Sequence changes in a three-helix minibinder against a Streptomyces MmpS family membrane protein

The target is an MmpS family membrane protein from Streptomyces, and the sequence used may be only one domain of it: MLDTGDDRADKESAVPTAAVTYEVLGEGTADITYRGDGDDDRADTVKNAELPWKKTVDVPLGTAPVISITLGEKGGEASCTLAVRGKHVQRSTASGAYGRSTCTTELSAPEPSAPTEETG
The binder is a 93-residue minibinder, and its starting sequence is: SSAKVKLVFKLIKILIRKLDRLAPKHPFEYQMYKIEIRSLKDAIDKAKDNDELLDNLIDALQDIIKELRRILNADDDDDDDDDDEEEEEEEED

Computed backbone of the complex, before any changes:
């Protein structure tokens, strides 16, 4: 018999979000910095990520998803792409040692067509 | 190459000053650029013995300066005093 930590409160109440897919295309490795899933205004980073690299996060509406790439001393070419709810919205390319590229867009706050919010 | 290393450190100093101005109005960009500047600073040890790498590092730092300048100017905060590139043009013989 468990003491009840198991009621429906396991699901946390969510603010409206949109699924954002970050991709970095190219060969080799790159340092990647991006906006993660709705934490405060912190950026997540992956050092020496192997390309191609892809990650989908839920970003709160009203914020700006951002991904930035930086190539290392070996150079090469890489592109960031950004998709919101599966629709591509930006692409940018970096080349050469320490080449940089940034993809960002704004998630205007459309009306919350909220899935049913659960209280308690 | 010693001159290029000195330029890299000068650009980083400029970047840190502009970065601090981002924090009140642009907290995410502050975090993102702080990480990127730190990563480029850490690359100095590998780049310092190679002038081509130093040139690329300088280009990356100048690119970030341009990006920060655009953000700070778009705030309508009109600080016309961020022409640090003109300091670089004190050409010595």
């Amino acid at each position: 018999m468990l003491d009840t930590g198991d009621d429906r409160a396991d699901k946390e109440s969510a603010v409206p979000t949109a699924a954002v897919t970050y991709e970095v295309l190219g060969e080799g490795t790159a340092d990647i910095t991006y906006r993660g899933d709705g934490d405060d205004d912190r950026a997540d980073t992956v050092k020496n990520a192997e390309l191609p690299w892809k990650k989908t996060v839920d970003v709160p509406l009203g914020t700006a998803p951002v991904i930035s790439i930086t190539l290392g001393e070996k150079g090469g070419e890489a592109s960031c792409t950004l998709a919101v709810r599966g629709k591509h919205v930006q692409r940018s390319t970096a080349s050469g040692a320490y080449g940089r590229s940034t993809c960002t867009t704004e998630l205007s706050a459309p009306e919350p067509s909220a899935p049913t919010e659960e209280t308690g | 190459s010693s001159a290029k290393v000195k330029l890299v450190f000068k650009l980083i100093k400029i970047l840190i000053r502009k970065l601090d101005r981002l924090a009140p109005k642009h907290p995410f960009e502050y975090q993102m650029y702080k990480i990127e500047i730190r990563s480029l600073k850490d690359a100095i040890d590998k780049a310092k013995d190679n002038d081509e790498l130093l040139d690329n590092l300088i280009d990356a730092l100048q690119d970030i300066i341009k990006e920060l300048r655009r953000i700070l100017n778009a705030d309508d905060d009109d600080d016309d005093d961020d022409d640090d590139e003109e300091e670089e043009e004190e050409e010595e013989d």

No binding experiment stands behind this account: the structures and the effects on binding alike are computed by a model.

The site on the target combines strand residues (D31, T33, Y34, T45, V66, S68, T70, Y98, R100, T102) with loop residues (R35, D41, R42, A43, A64, E73, A97). It offers a greasy patch around V66 and A43, an exposed aromatic ring at Y98, a strong positive charge at R100, and an acidic spot at E73. In the starting model, the binder meets it with its second and third helices. On helix 2, F28 and M32 cover the patch around V66, P27 rests against D41, I35 against T45, and L40 and A43 against Y98. E36 pairs with R100 and hydrogen-bonds to S68, S39 hydrogen-bonds to the target's D31, and K46 pairs with E73. On helix 3, L53 and L57 lie against Y98, N56 against A97, and I64 against R100, while D63 and E67 form salt bridges with R100. This design is the first reference, and each round changes two residues of the current reference.

The first round brings the mutations E36->Y and D63->W. Both original side chains are acids on R100, E36 from helix 2 and D63 from helix 3, and E36 also hydrogen-bonds to S68. The double mutant is predicted to diminish binding sharply, so the reference stands. Y36 still lies against R100, but W63 only grazes T102, and neither salt bridge remains. The likely reason is that two neutral aromatic rings do not replace the two negative charges facing an arginine.

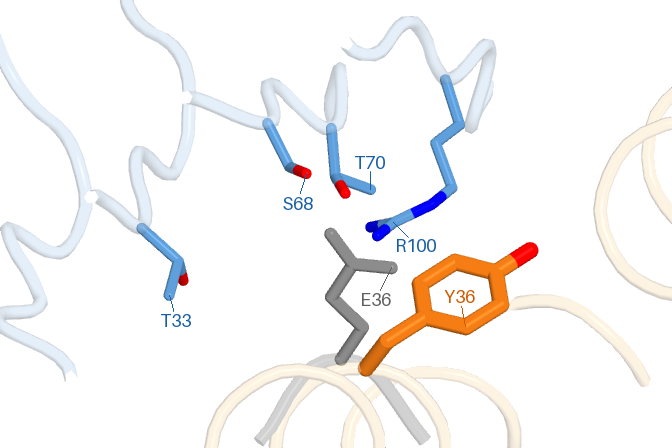
Close-up of binder mutation E36->Y with target residues T33, S68, T70 and R100; the old side chain is gray, the new one orange and the target blue. Dashes in these pictures mark polar contacts in a single prediction; the description keeps to bonds found in a majority of the models.

The second round pairs I35->R on helix 2 with L53->K on helix 3. I35 sits against T45, and L53 lies between E73 and Y98. By the model, this variant is much less likely to bind, and the reference is unchanged. On paper the contacts look richer: R35 of the binder hydrogen-bonds to T45, and K53 forms a salt bridge with E73 while keeping its contact with Y98. The contacts therefore do not explain the drop, although the cost of placing two charges where greasy side chains sat may contribute.

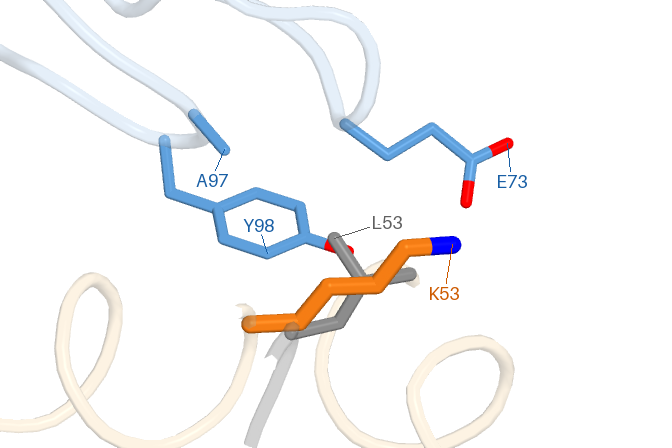
Close-up of binder mutation L53->K with target residues E73, A97 and Y98.

Next come L57->R and I64->A, both on helix 3. L57 rests on the ring of Y98, and I64 covers part of R100. Predicted affinity decreases greatly, and the reference is kept. The model does not settle on a reliable placement for this variant, so its new contacts cannot be read. Losing two greasy side chains from the helix, one of them to a positive charge, plausibly weakens its hold, but the round cannot say which mutation matters more.

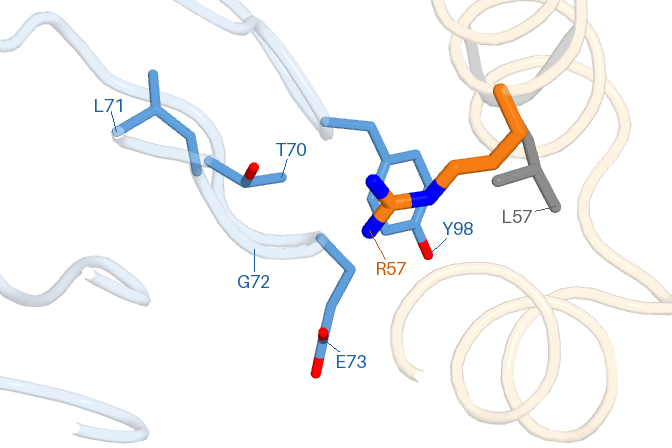
Close-up of binder mutation L57->R, laid onto the earlier design's pose, with target residues T70, L71, G72, E73 and Y98.

The fourth round combines L40->M on helix 2 with E67->L on helix 3. L40 touches Y98, and E67 forms a salt bridge with R100. The pair is predicted to be strongly harmful, and the reference remains. M40 shifts its contact from Y98 to R100, L67 finds no lasting partner, and the contacts of S39 with the target's D31 and of N56 with A97 disappear. Loss of the acid's charge opposite R100 is a probable contributor.

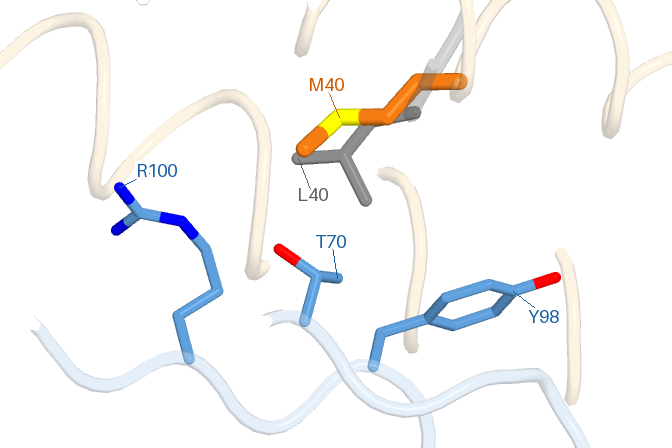
Close-up of binder mutation L40->M with target residues T70, Y98 and R100.

In the following round M32->S and E36->L change two helix 2 positions. M32 fills the space by T33 and V66, and E36 bonds to S68 and R100. The variant is less likely to bind, by the model, and the reference does not change. S32 only brushes T33 and A43, while L36 lies against T70 and R100 without any polar bond. The mutations appear to put polarity and grease in the wrong places: a small polar residue by the greasy patch, and a greasy one beside S68 and R100.

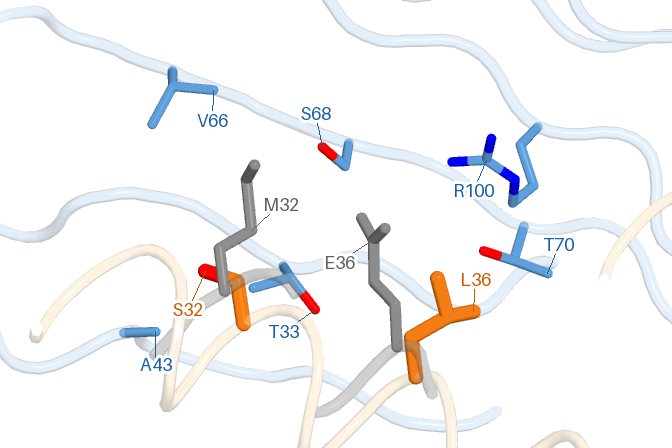
Close-up of binder mutations M32->S and E36->L with target residues T33, A43, V66, S68, T70 and R100.

The sixth round tests Q31->D and E36->Q, again on helix 2. Q31 only skims D41 and A43, whereas E36 holds S68 and R100 as before. The double mutant is predicted to boost binding and becomes the new reference. D31 of the binder now lies against R42 and hydrogen-bonds to the backbone of A43. Q36 keeps hydrogen bonds to both S68 and R100 although its charge is gone, and the binder's A60 gains contact with R100. An acid near R42 is a sensible match of charge, but the two mutations arrive together and cannot be credited separately.

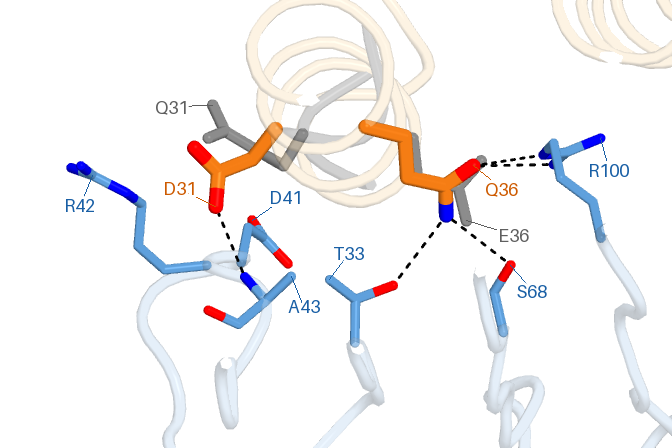
Close-up of binder mutations Q31->D and E36->Q with target residues T33, D41, R42, A43, S68 and R100.

On this new reference, helix 3 receives L53->F and E67->L. L53 touches E73 and Y98, and E67 pairs with R100. Predicted affinity decreases, and both mutations are dropped. F53 actually spreads over E73, A97 and Y98, but L67 merely grazes R100, and F28 loses its contact with Y34. Once again an acid facing R100 has been exchanged for a neutral side chain, which may outweigh the larger ring at 53.

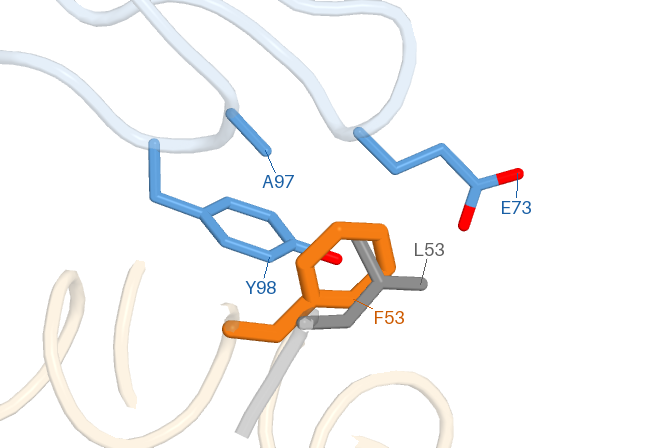
Close-up of binder mutation L53->F with target residues E73, A97 and Y98.

P27->L and N56->L follow, one on each helix. P27 sits against D41, and N56 against A97. This variant is predicted to diminish binding, and the reference stays in place. L27 reaches both D41 and R42, and L56 turns to Y98, yet F28 loses R42, M32 loses V66 and A60 loses R100. The new leucine contacts seem to come at the expense of existing ones, and nothing here separates the effects of the two mutations.

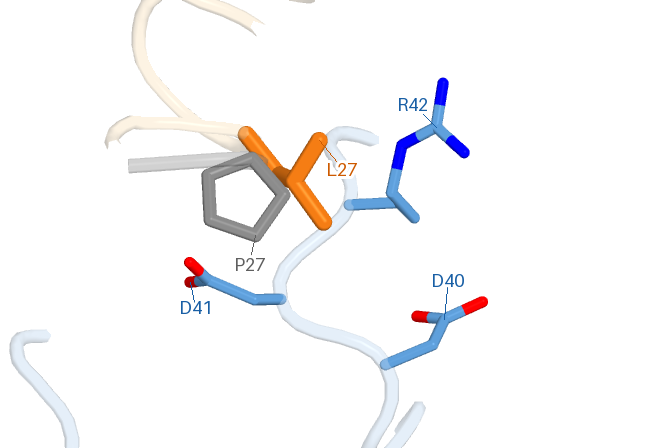
Close-up of binder mutation P27->L with target residues D40, D41 and R42.

The next round places L53->E and L57->F side by side on helix 3. Both leucines touch Y98, and L53 also touches E73. The outcome is predicted to be harmful, and the reference is retained. F57 still lies on Y98, but E53 brings a negative charge close to E73, and L40, S39 and N56 all lose contacts. Repulsion between the two acids is the likeliest reason.

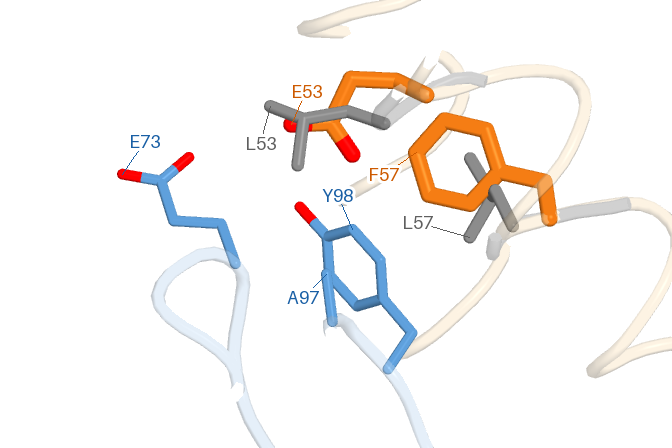
Close-up of binder mutations L53->E and L57->F with target residues E73, A97 and Y98.

An exchange of greasy side chains for other greasy ones follows: I35->L and L53->M. In the current reference I35 only lightly touches T33, A43 and T45, while L53 lies against E73 and Y98. By the model, the variant is less likely to bind, and the reference holds. L35 makes a firmer contact with T45, but M53 keeps E73 and gives up Y98. Loss of the greasy contact with that ring may be the cause.

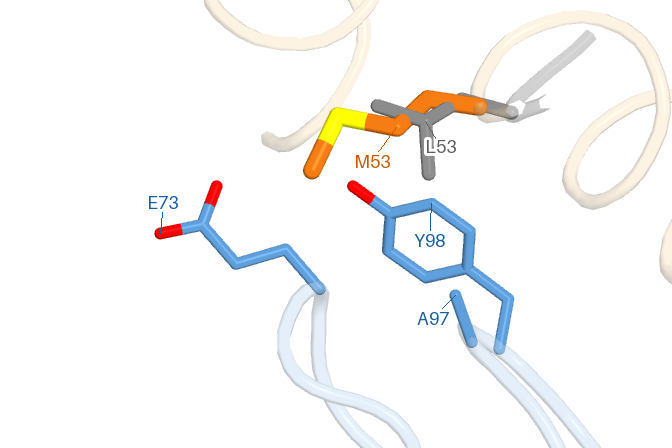
Close-up of binder mutation L53->M with target residues E73, A97 and Y98.

The eleventh round joins E29->Y on helix 2 to N56->G on helix 3. E29 makes no lasting contact with the target, and N56 sits against A97. Predicted affinity increases, and the double mutant takes over as the reference. Y29 just reaches A64 and V66, G56 skims A97 and Y98, and E67 adds a hydrogen bond to T102 beside its salt bridge with R100. These direct contacts are too slight to explain the gain, and its source remains open.

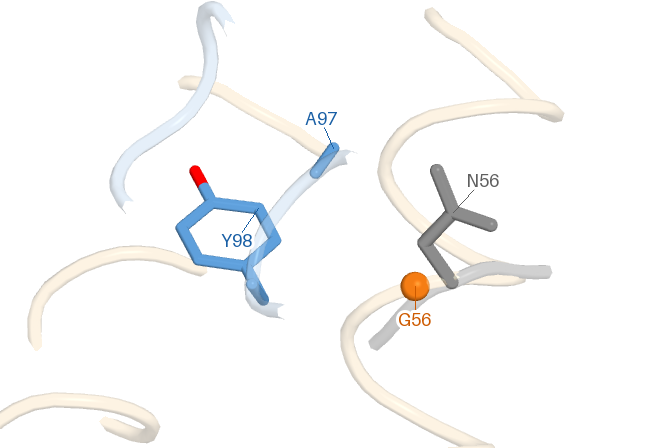
Close-up of binder mutation N56->G with target residues A97 and Y98.

S39->D and A47->V are then tried on helix 2. S39 now only grazes the target's D31, and A47 of the binder has no lasting contact. The pair is predicted to be harmless, with binding about the same, and the reference is not replaced. D39 sits near the like charge of the target's D31 but forms a salt bridge with the target's K47. V47 touches Y98, while L53 loses that residue. Gains and losses may simply cancel.

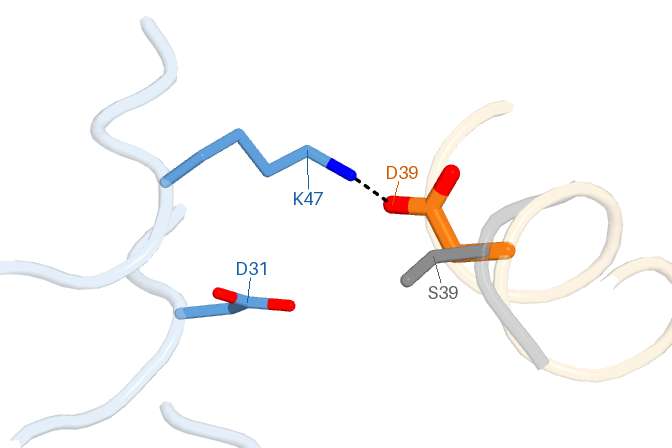
Close-up of binder mutation S39->D with target residues D31 and K47.

Helix 3 is revisited with A60->Q and E67->D. A60 rests on R100, and E67 holds R100 and T102. Binding is predicted to diminish sharply, so neither mutation is carried forward. Q60 touches Y98, G99 and R100 and hydrogen-bonds to R100, and D67 retains the salt bridge but not the bond to T102. Meanwhile M32 loses both A43 and V66. The larger side chain at 60 may disturb the fit elsewhere, though the shorter acid at 67 could share the blame.

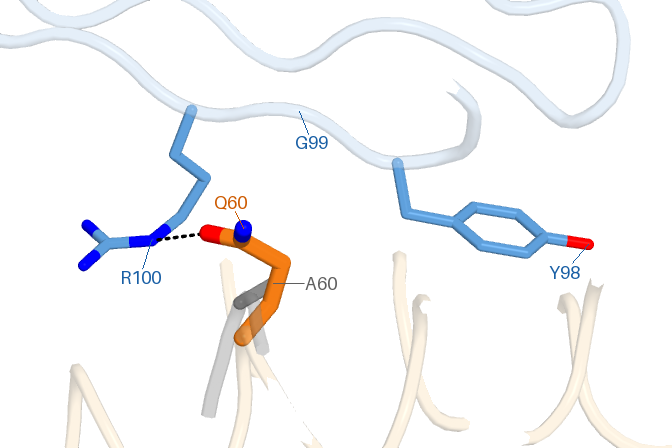
Close-up of binder mutation A60->Q with target residues Y98, G99 and R100.

L53->K returns, this time with D80->G in the loop after helix 3. L53 again lies on E73 and Y98, and D80 has no lasting contact with the target. The variant is less likely to bind, by the model, and the reference persists. K53 gains a salt bridge with E73 but loses Y98, as does L40. Because position 80 stays away from the target before and after, the lysine is the more probable source, its charge failing to make up for the lost greasy contact.

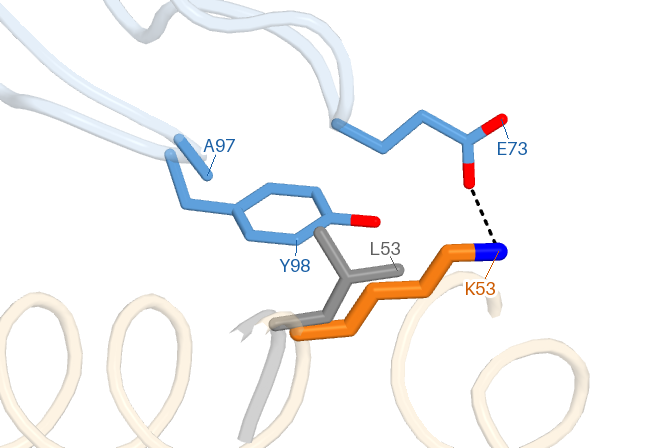
Close-up of binder mutation L53->K with target residues E73, A97 and Y98.

The round after that combines K46->A with A60->I. K46 forms a salt bridge with E73, and A60 rests on R100. Together they are predicted to be very harmful, and the reference is kept. A46 scarcely meets E73 or Y98. I60 covers Y98 and R100, but M32 loses A43 and V66, and L53 loses E73. Removing the positive charge opposite E73 probably hurts, and the added bulk at 60 may as well.

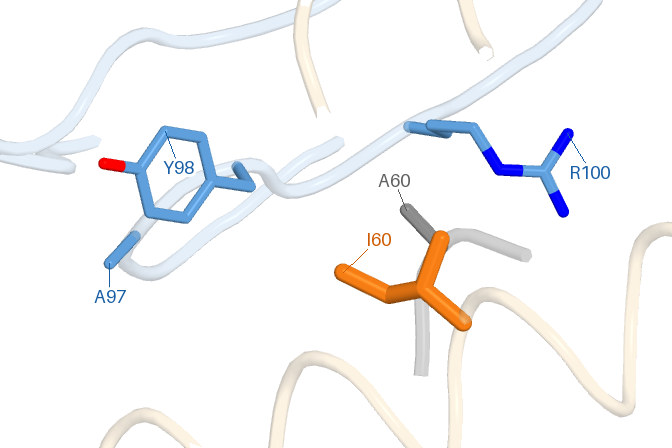
Close-up of binder mutation A60->I with target residues A97, Y98 and R100.

R69->K, at the far end of helix 3, and D82->F, in the acidic tail, make up another round. Neither original residue has a lasting contact with the target. Predicted binding is essentially unchanged, and the reference stays. K69 and F82 make no lasting contact either, which fits the flat outcome.

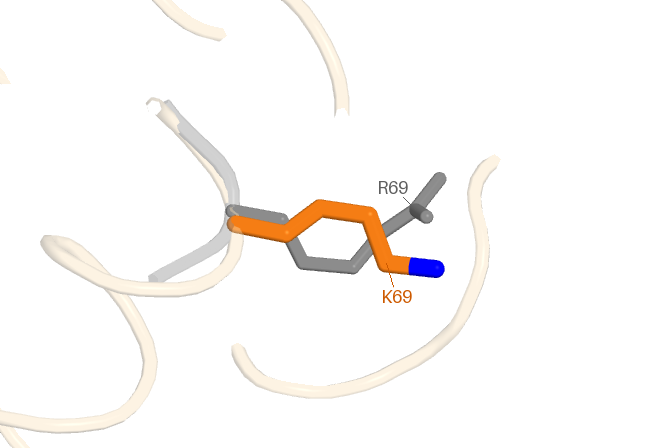
Close-up of binder mutation R69->K, with no target residue near enough to be drawn.

The best design overall is therefore the reference set by E29->Y and N56->G, which also carries Q31->D and E36->Q. It is predicted to bind better than the starting design, and the model is confident of its interface. Its sequence is: SSAKVKLVFKLIKILIRKLDRLAPKHPFYYDMYKIQIRSLKDAIDKAKDNDELLDGLIDALQDIIKELRRILNADDDDDDDDDDEEEEEEEED

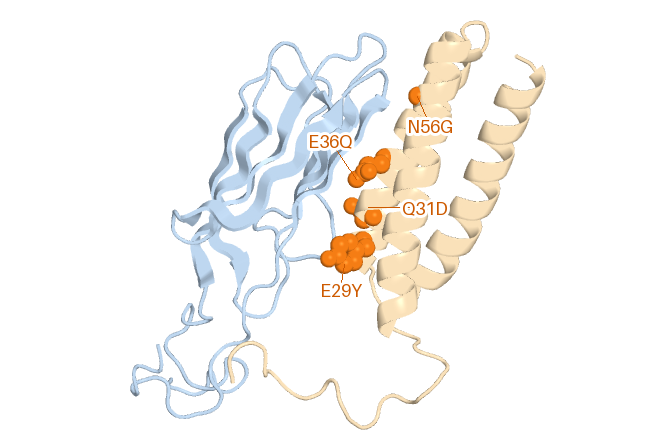
The whole final complex, with the target in pale blue, the binder in pale orange and the side chains that differ from the start as orange spheres.

Taken together, the predictions favor a binder that matches each part of this site with its own kind of side chain. Near V66 and A43 they favor greasy residues, supplied by F28, which is never varied, and M32, whose replacement by serine is unfavorable alongside E36->L. Against Y98 they favor leucine at 40, 53 and 57. Position 53 has the broadest support: lysine, phenylalanine, glutamate and methionine all come with weaker predicted binding, though always beside a second mutation.

R100 calls for acids at 63 and 67 and a hydrogen-bonding side chain at 36, where glutamine serves in the best design and tyrosine and leucine appear in weaker ones. E73 calls for a positive charge at 46. An aspartate at 31, close to R42, belongs to a favorable pair, as does glycine at 56, but neither is proven alone.

The things to avoid are neutral replacements for the acids facing R100, a negative charge at 53 near E73, a positive charge at 53 or 57 in place of leucine, and larger side chains at 60, where alanine fits. Most of these warnings rest on paired mutations and should be held with matching caution. An added contact is also no guarantee: several variants gain a salt bridge, a hydrogen bond or a wider surface and are still predicted to bind less well, often while contacts elsewhere are lost.